# Substitutions in a minibinder against a DUF433 domain-containing protein

The target is a DUF433 domain-containing protein from Nitrospirota.

Target sequence: MSSVVKSIRIDKKTLSEVESLLHMKKETFSSLTSELITEAVKMRKCPGIVFIEGPAGRRARIEGTGIDVWELISAYQELNNDLPTLKEAFHWLTDRQIMAAIGYAKTYPDEIKKLIEMNRAWSKEKAHAELPSYPSILRK

Starting binder sequence: MSKKEEKLFKEMEEIIEELKKRGYDESYIEPIKEIVEEAKKEGDPLLLYILLEKYPAIRERVFEALKKYFSQ

The predicted pose of the binder on its target:
Amino acid sequence: MSSVVKSIRIDKKTLSEVESLLHMKKETFSSLTSELITEAVKMRKCPGIVFIEGPAGRRARIEGTGIDVWELISAYQELNNDLPTLKEAFHWLTDRQIMAAIGYAKTYPDEIKKLIEMNRAWSKEKAHAELPSYPSILRK
Amino acid sequence: MSKKEEKLFKEMEEIIEELKKRGYDESYIEPIKEIVEEAKKEGDPLLLYILLEKYPAIRERVFEALKKYFSQ
Repeated sequence: MSSVVKSIRIDKKTLSEVESLLHMKKETFSSLTSELITEAVKMRKCPGIVFIEGPAGRRARIEGTGIDVWELISAYQELNNDLPTLKEAFHWLTDRQIMAAIGYAKTYPDEIKKLIEMNRAWSKEKAHAELPSYPSILRK
Repeated sequence: MSKKEEKLFKEMEEIIEELKKRGYDESYIEPIKEIVEEAKKEGDPLLLYILLEKYPAIRERVFEALKKYFSQ
């Protein structure tokens, strides 16, 4: 929510590499360094997780896959948090990969909840209002 | 098949291709392809509502494609 300013000493080579990234990303130094530090802390706390650019900004992804953490967790929730069923549905992922996503969501639940909520912005009520014959009846 | 149906099913193909590029396994994708093909064969885009219910990864894009289809 709030932010603070702190001064740090950075090795010249490291600073040069950060400045090279600024050119590629078209961000301010402050914005990029804050992002880098935040993601580094998260990756140290949550093994097997990396960060990737997505439509709604940076998001956690299962390392070595194309699957975002929020996507796996959304599927997990819709399978009633039944881990054996989740493993069957994502059978090409190792147990370590699946558990990395679950561990991340336990560590940063508000982040993952927000991404899932954005995905569900179309909610059943919106689909019913905006799509013809979108049926609650067919589900029952 | 009408032009608006052609646009809808072309968008479904693009959605499936994006999943493949992201490394989703064929076993995850095949049921989605089967639903799309059934909707196509039956001439019934309403069958695509199953995708909205079962597949979070494509839910938003499928919703927007259907919304465009029915607004034409």

Every structure and outcome below is a computed prediction, not a laboratory measurement.

1. In the R22I + D25N variant, predicted recognition of the target is poorer than in the parent, the best design so far. Arg22, in the binder's first helix, forms a salt bridge with target Glu71 and hydrogen bonds with Gly66, while binder Asp25, in the following loop, rests against target His91 and Trp92. The variant cannot be placed reliably. Isoleucine cannot form the salt bridge, but either substitution could be responsible.

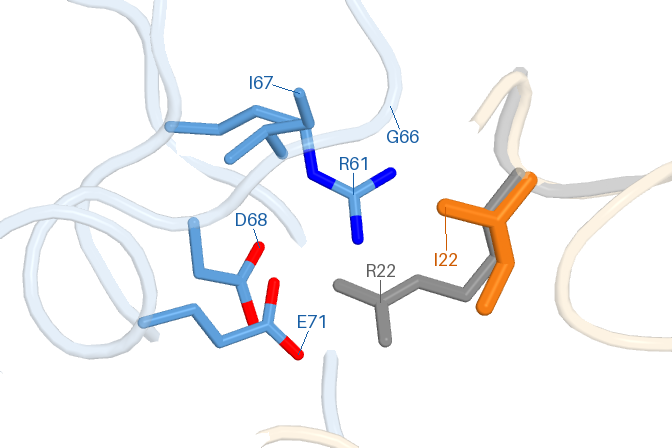
R22I near target Arg61, Gly66, Asp68 and Glu71, with the variant laid onto the parent's pose, the old side chain gray, the new one orange and target residues blue. Dashes in these pictures mark polar contacts in a single prediction; the text goes by what most predictions agree on, which may be fewer bonds.

2. With Y28H, the binder is predicted to hold the target about as firmly as the parent does. Histidine, in the second helix, leans on target Trp92 as tyrosine did, although binder Arg22 loses its packing against target Gly66. The smaller ring appears to suffice, and the parent stays unchanged.

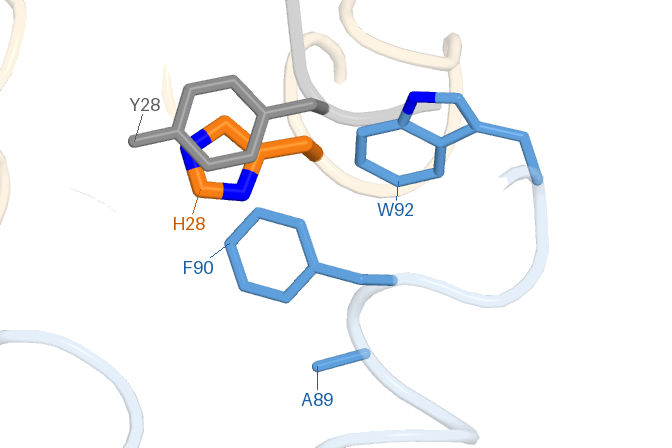
Y28H with target Ala89, Phe90 and Trp92.

3. The L52Y + R59W variant may well bind less tightly than the parent, by prediction. Leu52, in the third helix, lies against target Tyr134, and Arg59, in the fourth, pairs with target Glu78 and hydrogen bonds to Asn119. No dependable complex emerges. Added bulk or the loss of arginine's polar contacts could explain this.

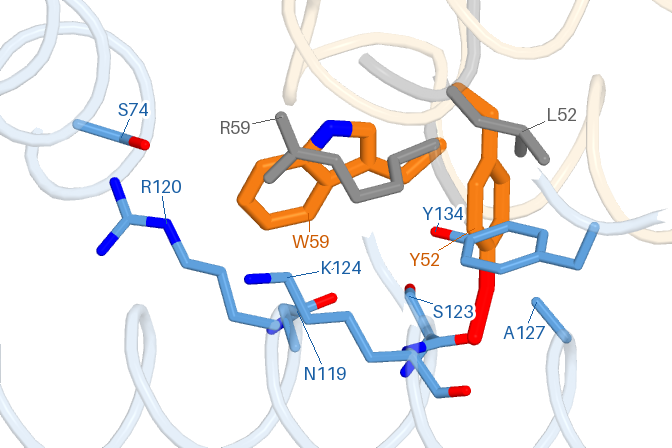
L52Y + R59W with target Asn119, Arg120, Ser123 and Tyr134.

4. In the L46D + A57P variant, predicted recognition is greatly improved. Leu46, in the third helix, only grazed target Pro132, and aspartate makes no lasting contact. Pro57, near the start of the fourth helix, settles against target Glu71, which alanine merely brushed, and binder Arg59 gains packing against target Asn119. Proline may stiffen this turn, though neither substitution is tested alone. This variant becomes the parent.

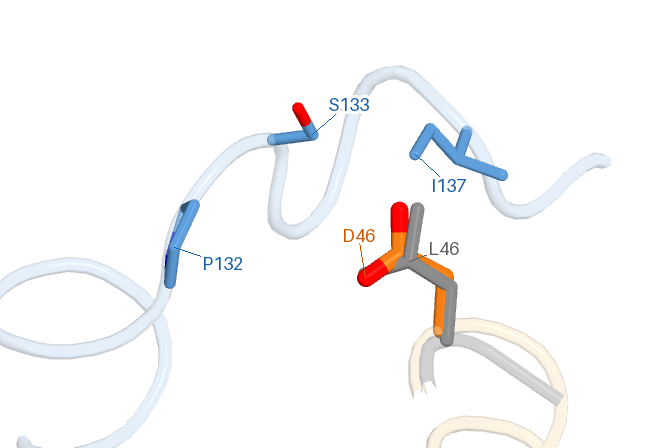
L46D with target Pro132, Ser133 and Ile137.

5. With R22K + D46E, the binder is expected to hold the target less firmly. In the current parent, Arg22 bridges to both Asp68 and Glu71 of the target. Lysine keeps Glu71 but loses Asp68 and a hydrogen bond to the Gly66 backbone, perhaps because its amine spans less than arginine's broad guanidinium group. Binder Glu46 only skims target Pro132 and Ser133, and binder Pro56 loses its backbone hydrogen bond to target Asn119.

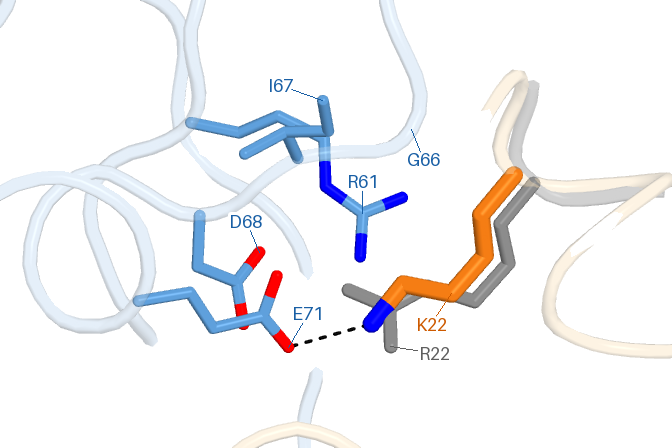
R22K with target Gly66, Asp68 and Glu71.

6. The I29L variant is predicted to bind about as tightly as the parent. Neither side chain at this second-helix position keeps in touch with the target, so exchanging similar hydrophobic residues plausibly matters little. Ile29 stays.

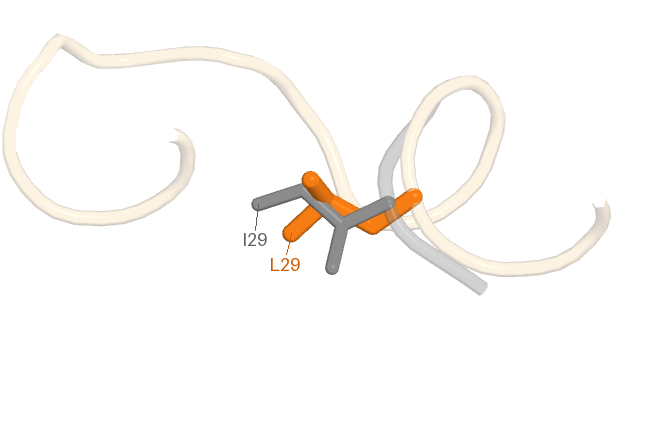
I29L, with no target residue near enough to be drawn.

7. In the R22M + Y49M variant, predicted recognition is far poorer. Tyr49, in the third helix, lies against target Leu131 and Tyr134 and hydrogen bonds to the Pro132 backbone. Methionine offers neither that hydroxyl nor the charge Arg22 presents to target Asp68 and Glu71. The binding pose becomes uncertain, and the two effects cannot be separated.

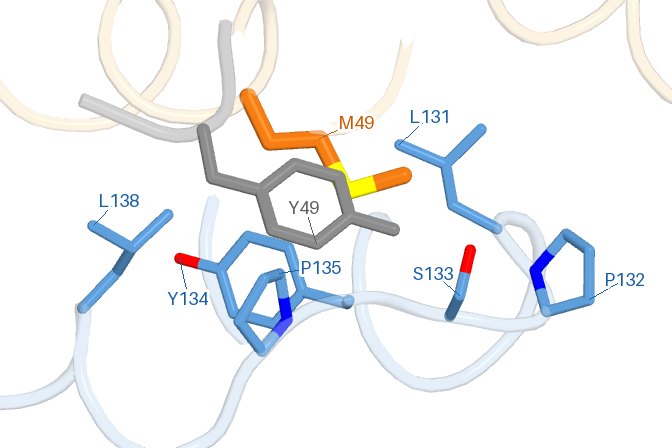
Y49M with target Leu131, Pro132, Tyr134 and Leu138.

8. With Y49F + P57N, the binder's predicted hold is much weaker. Phenylalanine keeps the ring but lacks the hydroxyl that reaches target Pro132, while asparagine replaces the rigid proline resting on target Glu71. With no trustworthy pose to inspect, the loss cannot be assigned to either position.

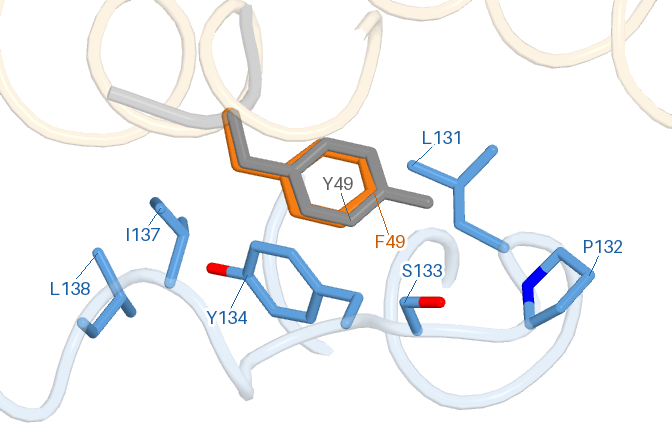
Y49F with target Leu131, Pro132, Tyr134 and Ile137.

9. The R22K + Y24W variant is expected to bind far less tightly. Tyr24, in the loop after the first helix, sits against target Ile67 and Trp92 and hydrogen bonds to Glu71. Tryptophan keeps the packing and adds Phe90, but its hydrogen bond goes to the Gly66 backbone instead. Binder Lys22 forms no salt bridge here. Extra aromatic contact apparently does not compensate for leaving the target's acidic residues without these partners.

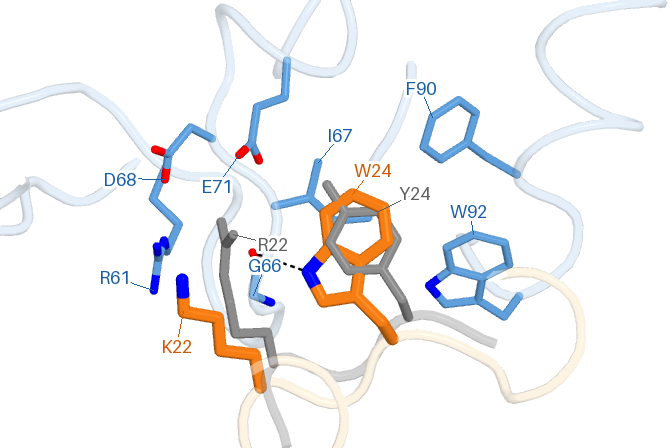
R22K + Y24W with target Gly66, Ile67, Asp68, Glu71, Phe90 and Trp92.

10. In the P57V + E60F variant, predicted recognition falls sharply. Valine still touches target Glu71, but Phe60, in the fourth helix, loses the contact glutamate made with target Trp122. An aromatic residue near a tryptophan does not necessarily stack with it. Losing proline's backbone constraint may also contribute.

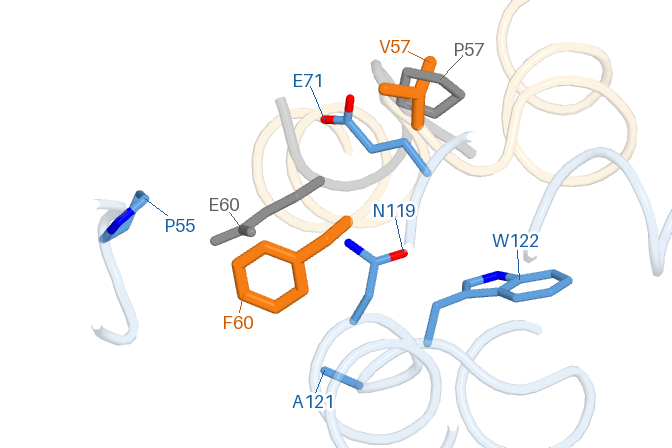
P57V + E60F with target Glu71, Asn119 and Trp122.

11. With R59L, the binder is predicted to hold the target less firmly. The parent's arginine hydrogen bonds to target Asn119 and lies along Asn119 and Ser123, whereas leucine keeps only Ser123. Binder Pro56 also loses its backbone hydrogen bond to Asn119. These polar contacts seem to outweigh any relief from removing a positive charge beside target Arg120.

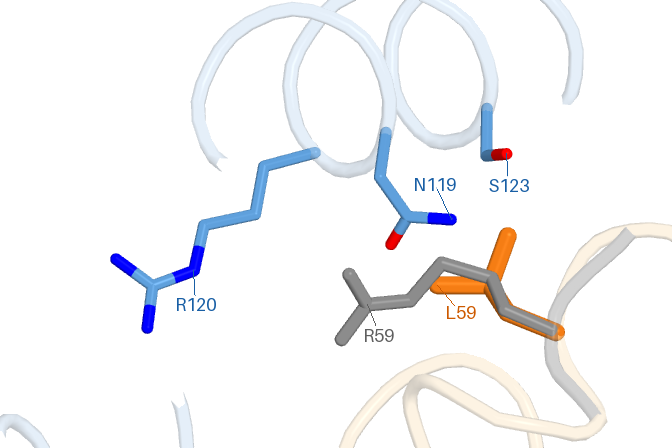
R59L with target Asn119, Arg120 and Ser123.

12. The R22E + E60Y variant is expected to bind much less tightly. Glutamate brings a negative charge to the position that faced target Asp68 and Glu71, and tyrosine replaces the glutamate resting on target Trp122. No convincing pose is found. Charge repulsion is plausible, although an aromatic residue at position 60 also accompanies the loss in variant 10.

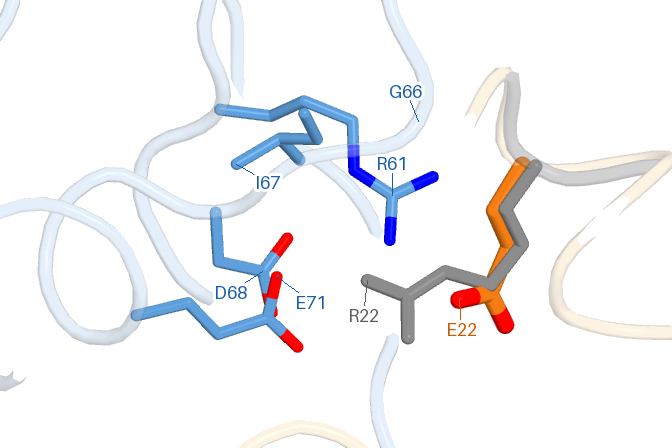
R22E with target Arg61, Asp68 and Glu71.

13. In the R22Q variant, predicted recognition is far poorer. Glutamine keeps the backbone-to-backbone hydrogen bond with target Gly66 and hydrogen bonds to Glu71, but the salt bridges disappear. Farther away, binder Pro56 loses target Trp70 and Asn119, and binder Pro57 loses Glu71, despite some new packing elsewhere. This lone substitution suggests that the arginine helps seat the wider interface.

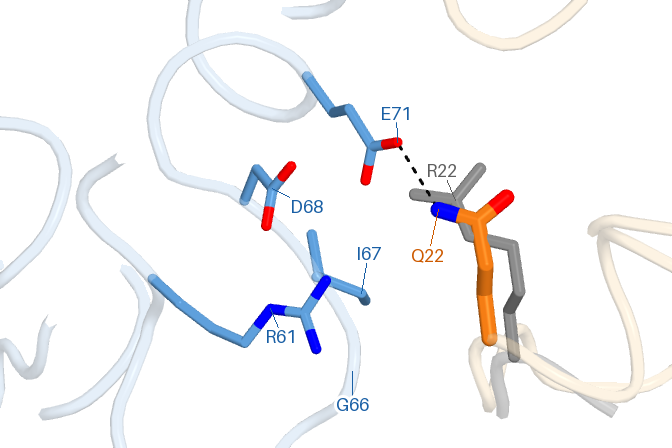
R22Q with target Gly66, Asp68 and Glu71.

14. With R22N, the binder's predicted hold is much weaker, and its position on the target is unresolved. Asparagine is neutral and shorter still than glutamine. The result supports the inference that reaching target Asp68 and Glu71 takes a long, positively charged side chain.

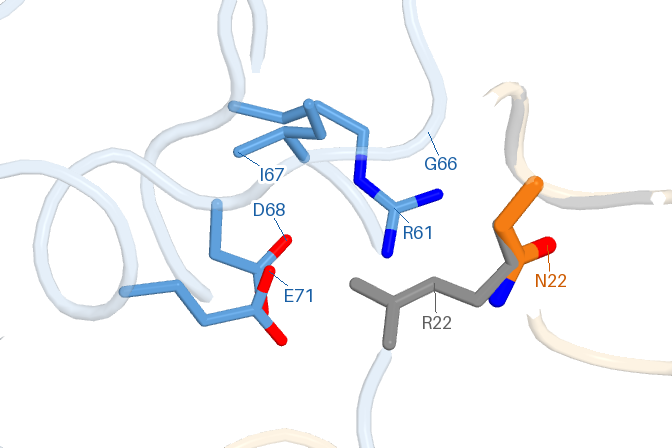
R22N with target Gly66, Asp68 and Glu71.

15. The Y49L variant may well bind more tightly than the parent, by prediction. Leucine keeps target Tyr134 and reaches Leu138, giving up Leu131 and the hydrogen bond to Pro132. Binder Asp46 gains target Pro135, and binder Lys67 replaces Phe63 and Leu66 against target Leu131, while binder Glu53 loses its hydrogen bond to Tyr134. These mixed changes do not clearly explain the gain, but the tyrosine hydroxyl appears dispensable. Leu49 is carried forward.

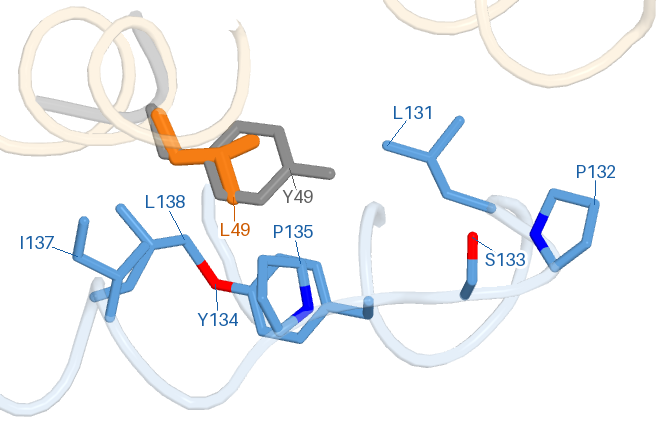
Y49L with target Leu131, Pro132, Tyr134 and Leu138.

16. In the Y28H + K67R variant, predicted recognition improves. His28 keeps target Trp92, adds Phe90 and hydrogen bonds to the Ala89 backbone. Arg67, in the fourth helix, retains lysine's salt bridge to target Glu130 and contact with Leu131, though it approaches the like-charged Lys126. Y28H alone made little difference in an earlier parent and K67R is not tested alone, so the credit stays with the pair. Both enter the parent.

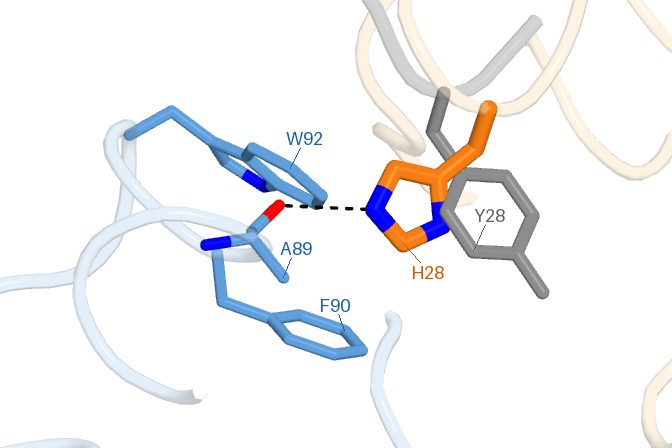
Y28H with target Ala89, Phe90 and Trp92.

17. With L49Y, the binder is expected to hold the target about as firmly. In this parent, Leu49 has shifted to target Lys124. Tyrosine lies against target Leu131, Tyr134 and Ile137 and restores the hydrogen bond to Pro132, and binder Glu53 again bonds to Tyr134. Binder Arg67 and Phe70, however, lose target Leu131 and Tyr134 respectively. The changes may roughly cancel, and Leu49 stays.

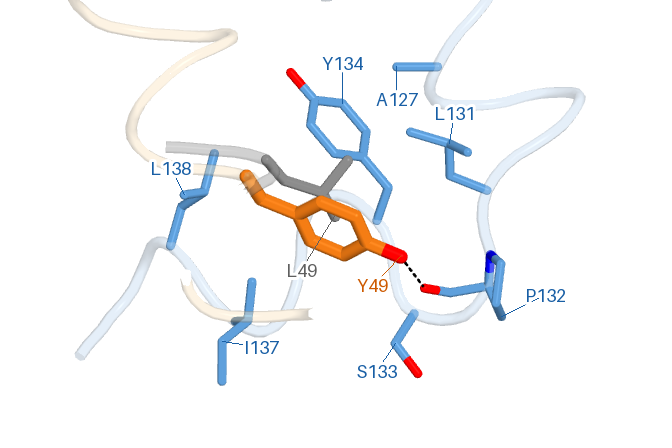
L49Y with target Leu131, Pro132, Tyr134 and Ile137.

18. The L49Y + E64M variant is predicted to bind more tightly than the parent. Tyr49 makes the contacts just described and also reaches target Leu138. Met64, in the fourth helix, rests against target Trp122, which glutamate hardly reached. Since L49Y alone changes little in the same parent, the gain points to methionine, alone or in concert with tyrosine. Its flexible, nonpolar chain plausibly suits the indole ring. This variant becomes the parent.

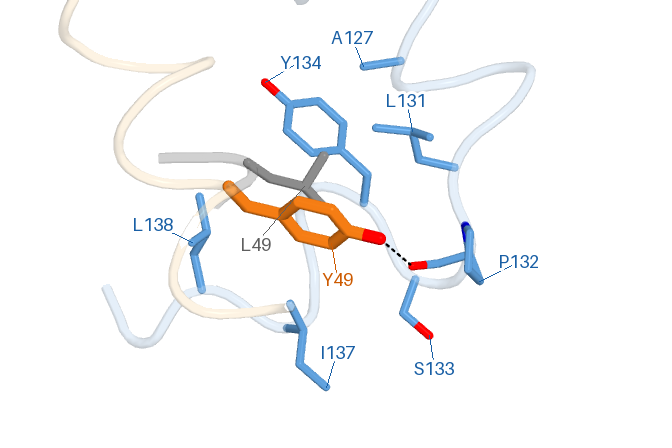
L49Y with target Leu131, Pro132, Tyr134, Ile137 and Leu138.

19. In the Y24E + M64L variant, predicted recognition is far poorer. Glu24 keeps target Trp92 but loses Ile67 and the hydrogen bond to Glu71, and binder Arg22 loses its Asp68 salt bridge and backbone pairing with Gly66. Leu64 still touches target Trp122 and adds Pro55. An acidic residue near the target's acidic patch is the likelier cause, though it is not isolated. The parent is kept.

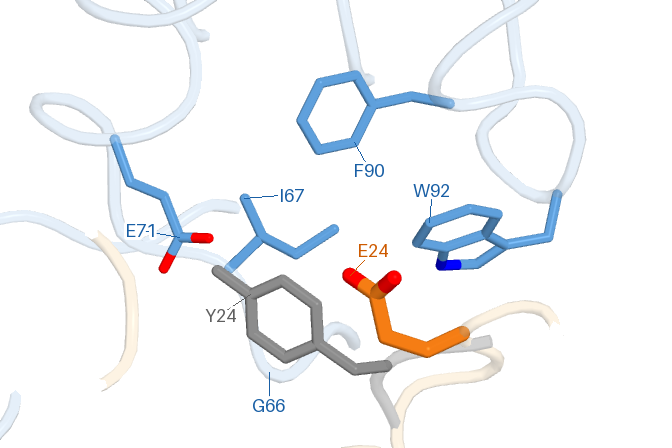
Y24E with target Gly66, Ile67, Glu71 and Trp92.

The best design overall is variant 18, predicted to bind far better than the start. It carries Y28H + L46D + A57P + E64M + K67R, with the original tyrosine restored at position 49, and its interface is modelled with confidence.

Final binder sequence: MSKKEEKLFKEMEEIIEELKKRGYDESHIEPIKEIVEEAKKEGDPDLLYILLEKYPPIRERVFMALRKYFSQ

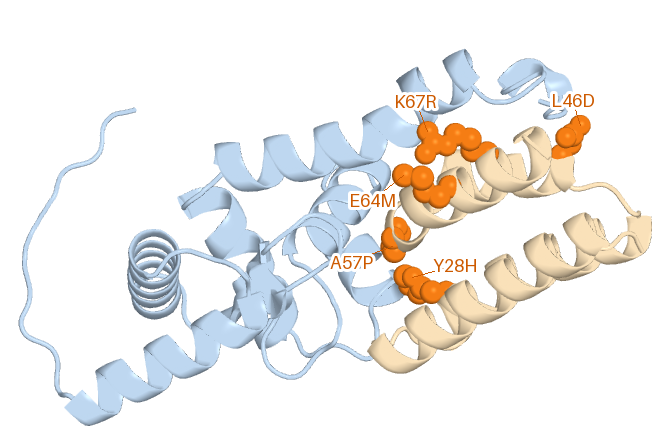
The final complex, with the target pale blue, the binder pale orange and side chains that differ from the start shown as orange spheres.

The predictions most clearly favor arginine at binder position 22, facing target Gly66, Asp68 and Glu71. Every variant replacing it fares worse, including those with lysine. Nearby, they favor Tyr24, which combines packing against target Ile67 and Trp92 with a hydrogen bond to Glu71, and a ring at position 28, histidine or tyrosine, against Trp92.

Along the binder's fourth helix, the predictions favor Pro57, which arrives with Asp46 in the largest gain, and Arg59 for its hydrogen bond to target Asn119. Target Trp122 appears well served by binder Glu60, Phe63 and Met64, and target Glu130 by a basic residue at position 67. Binder position 49 accepts tyrosine or leucine toward the target's hydrophobic stretch from Leu131 to Leu138.

The predictions argue against neutral side chains at position 22 and leucine at 59. On the weaker evidence of paired substitutions, they also discourage acidic residues at 22 or 24, tryptophan at 24 or 59, aromatic residues at 60 and replacing Pro57.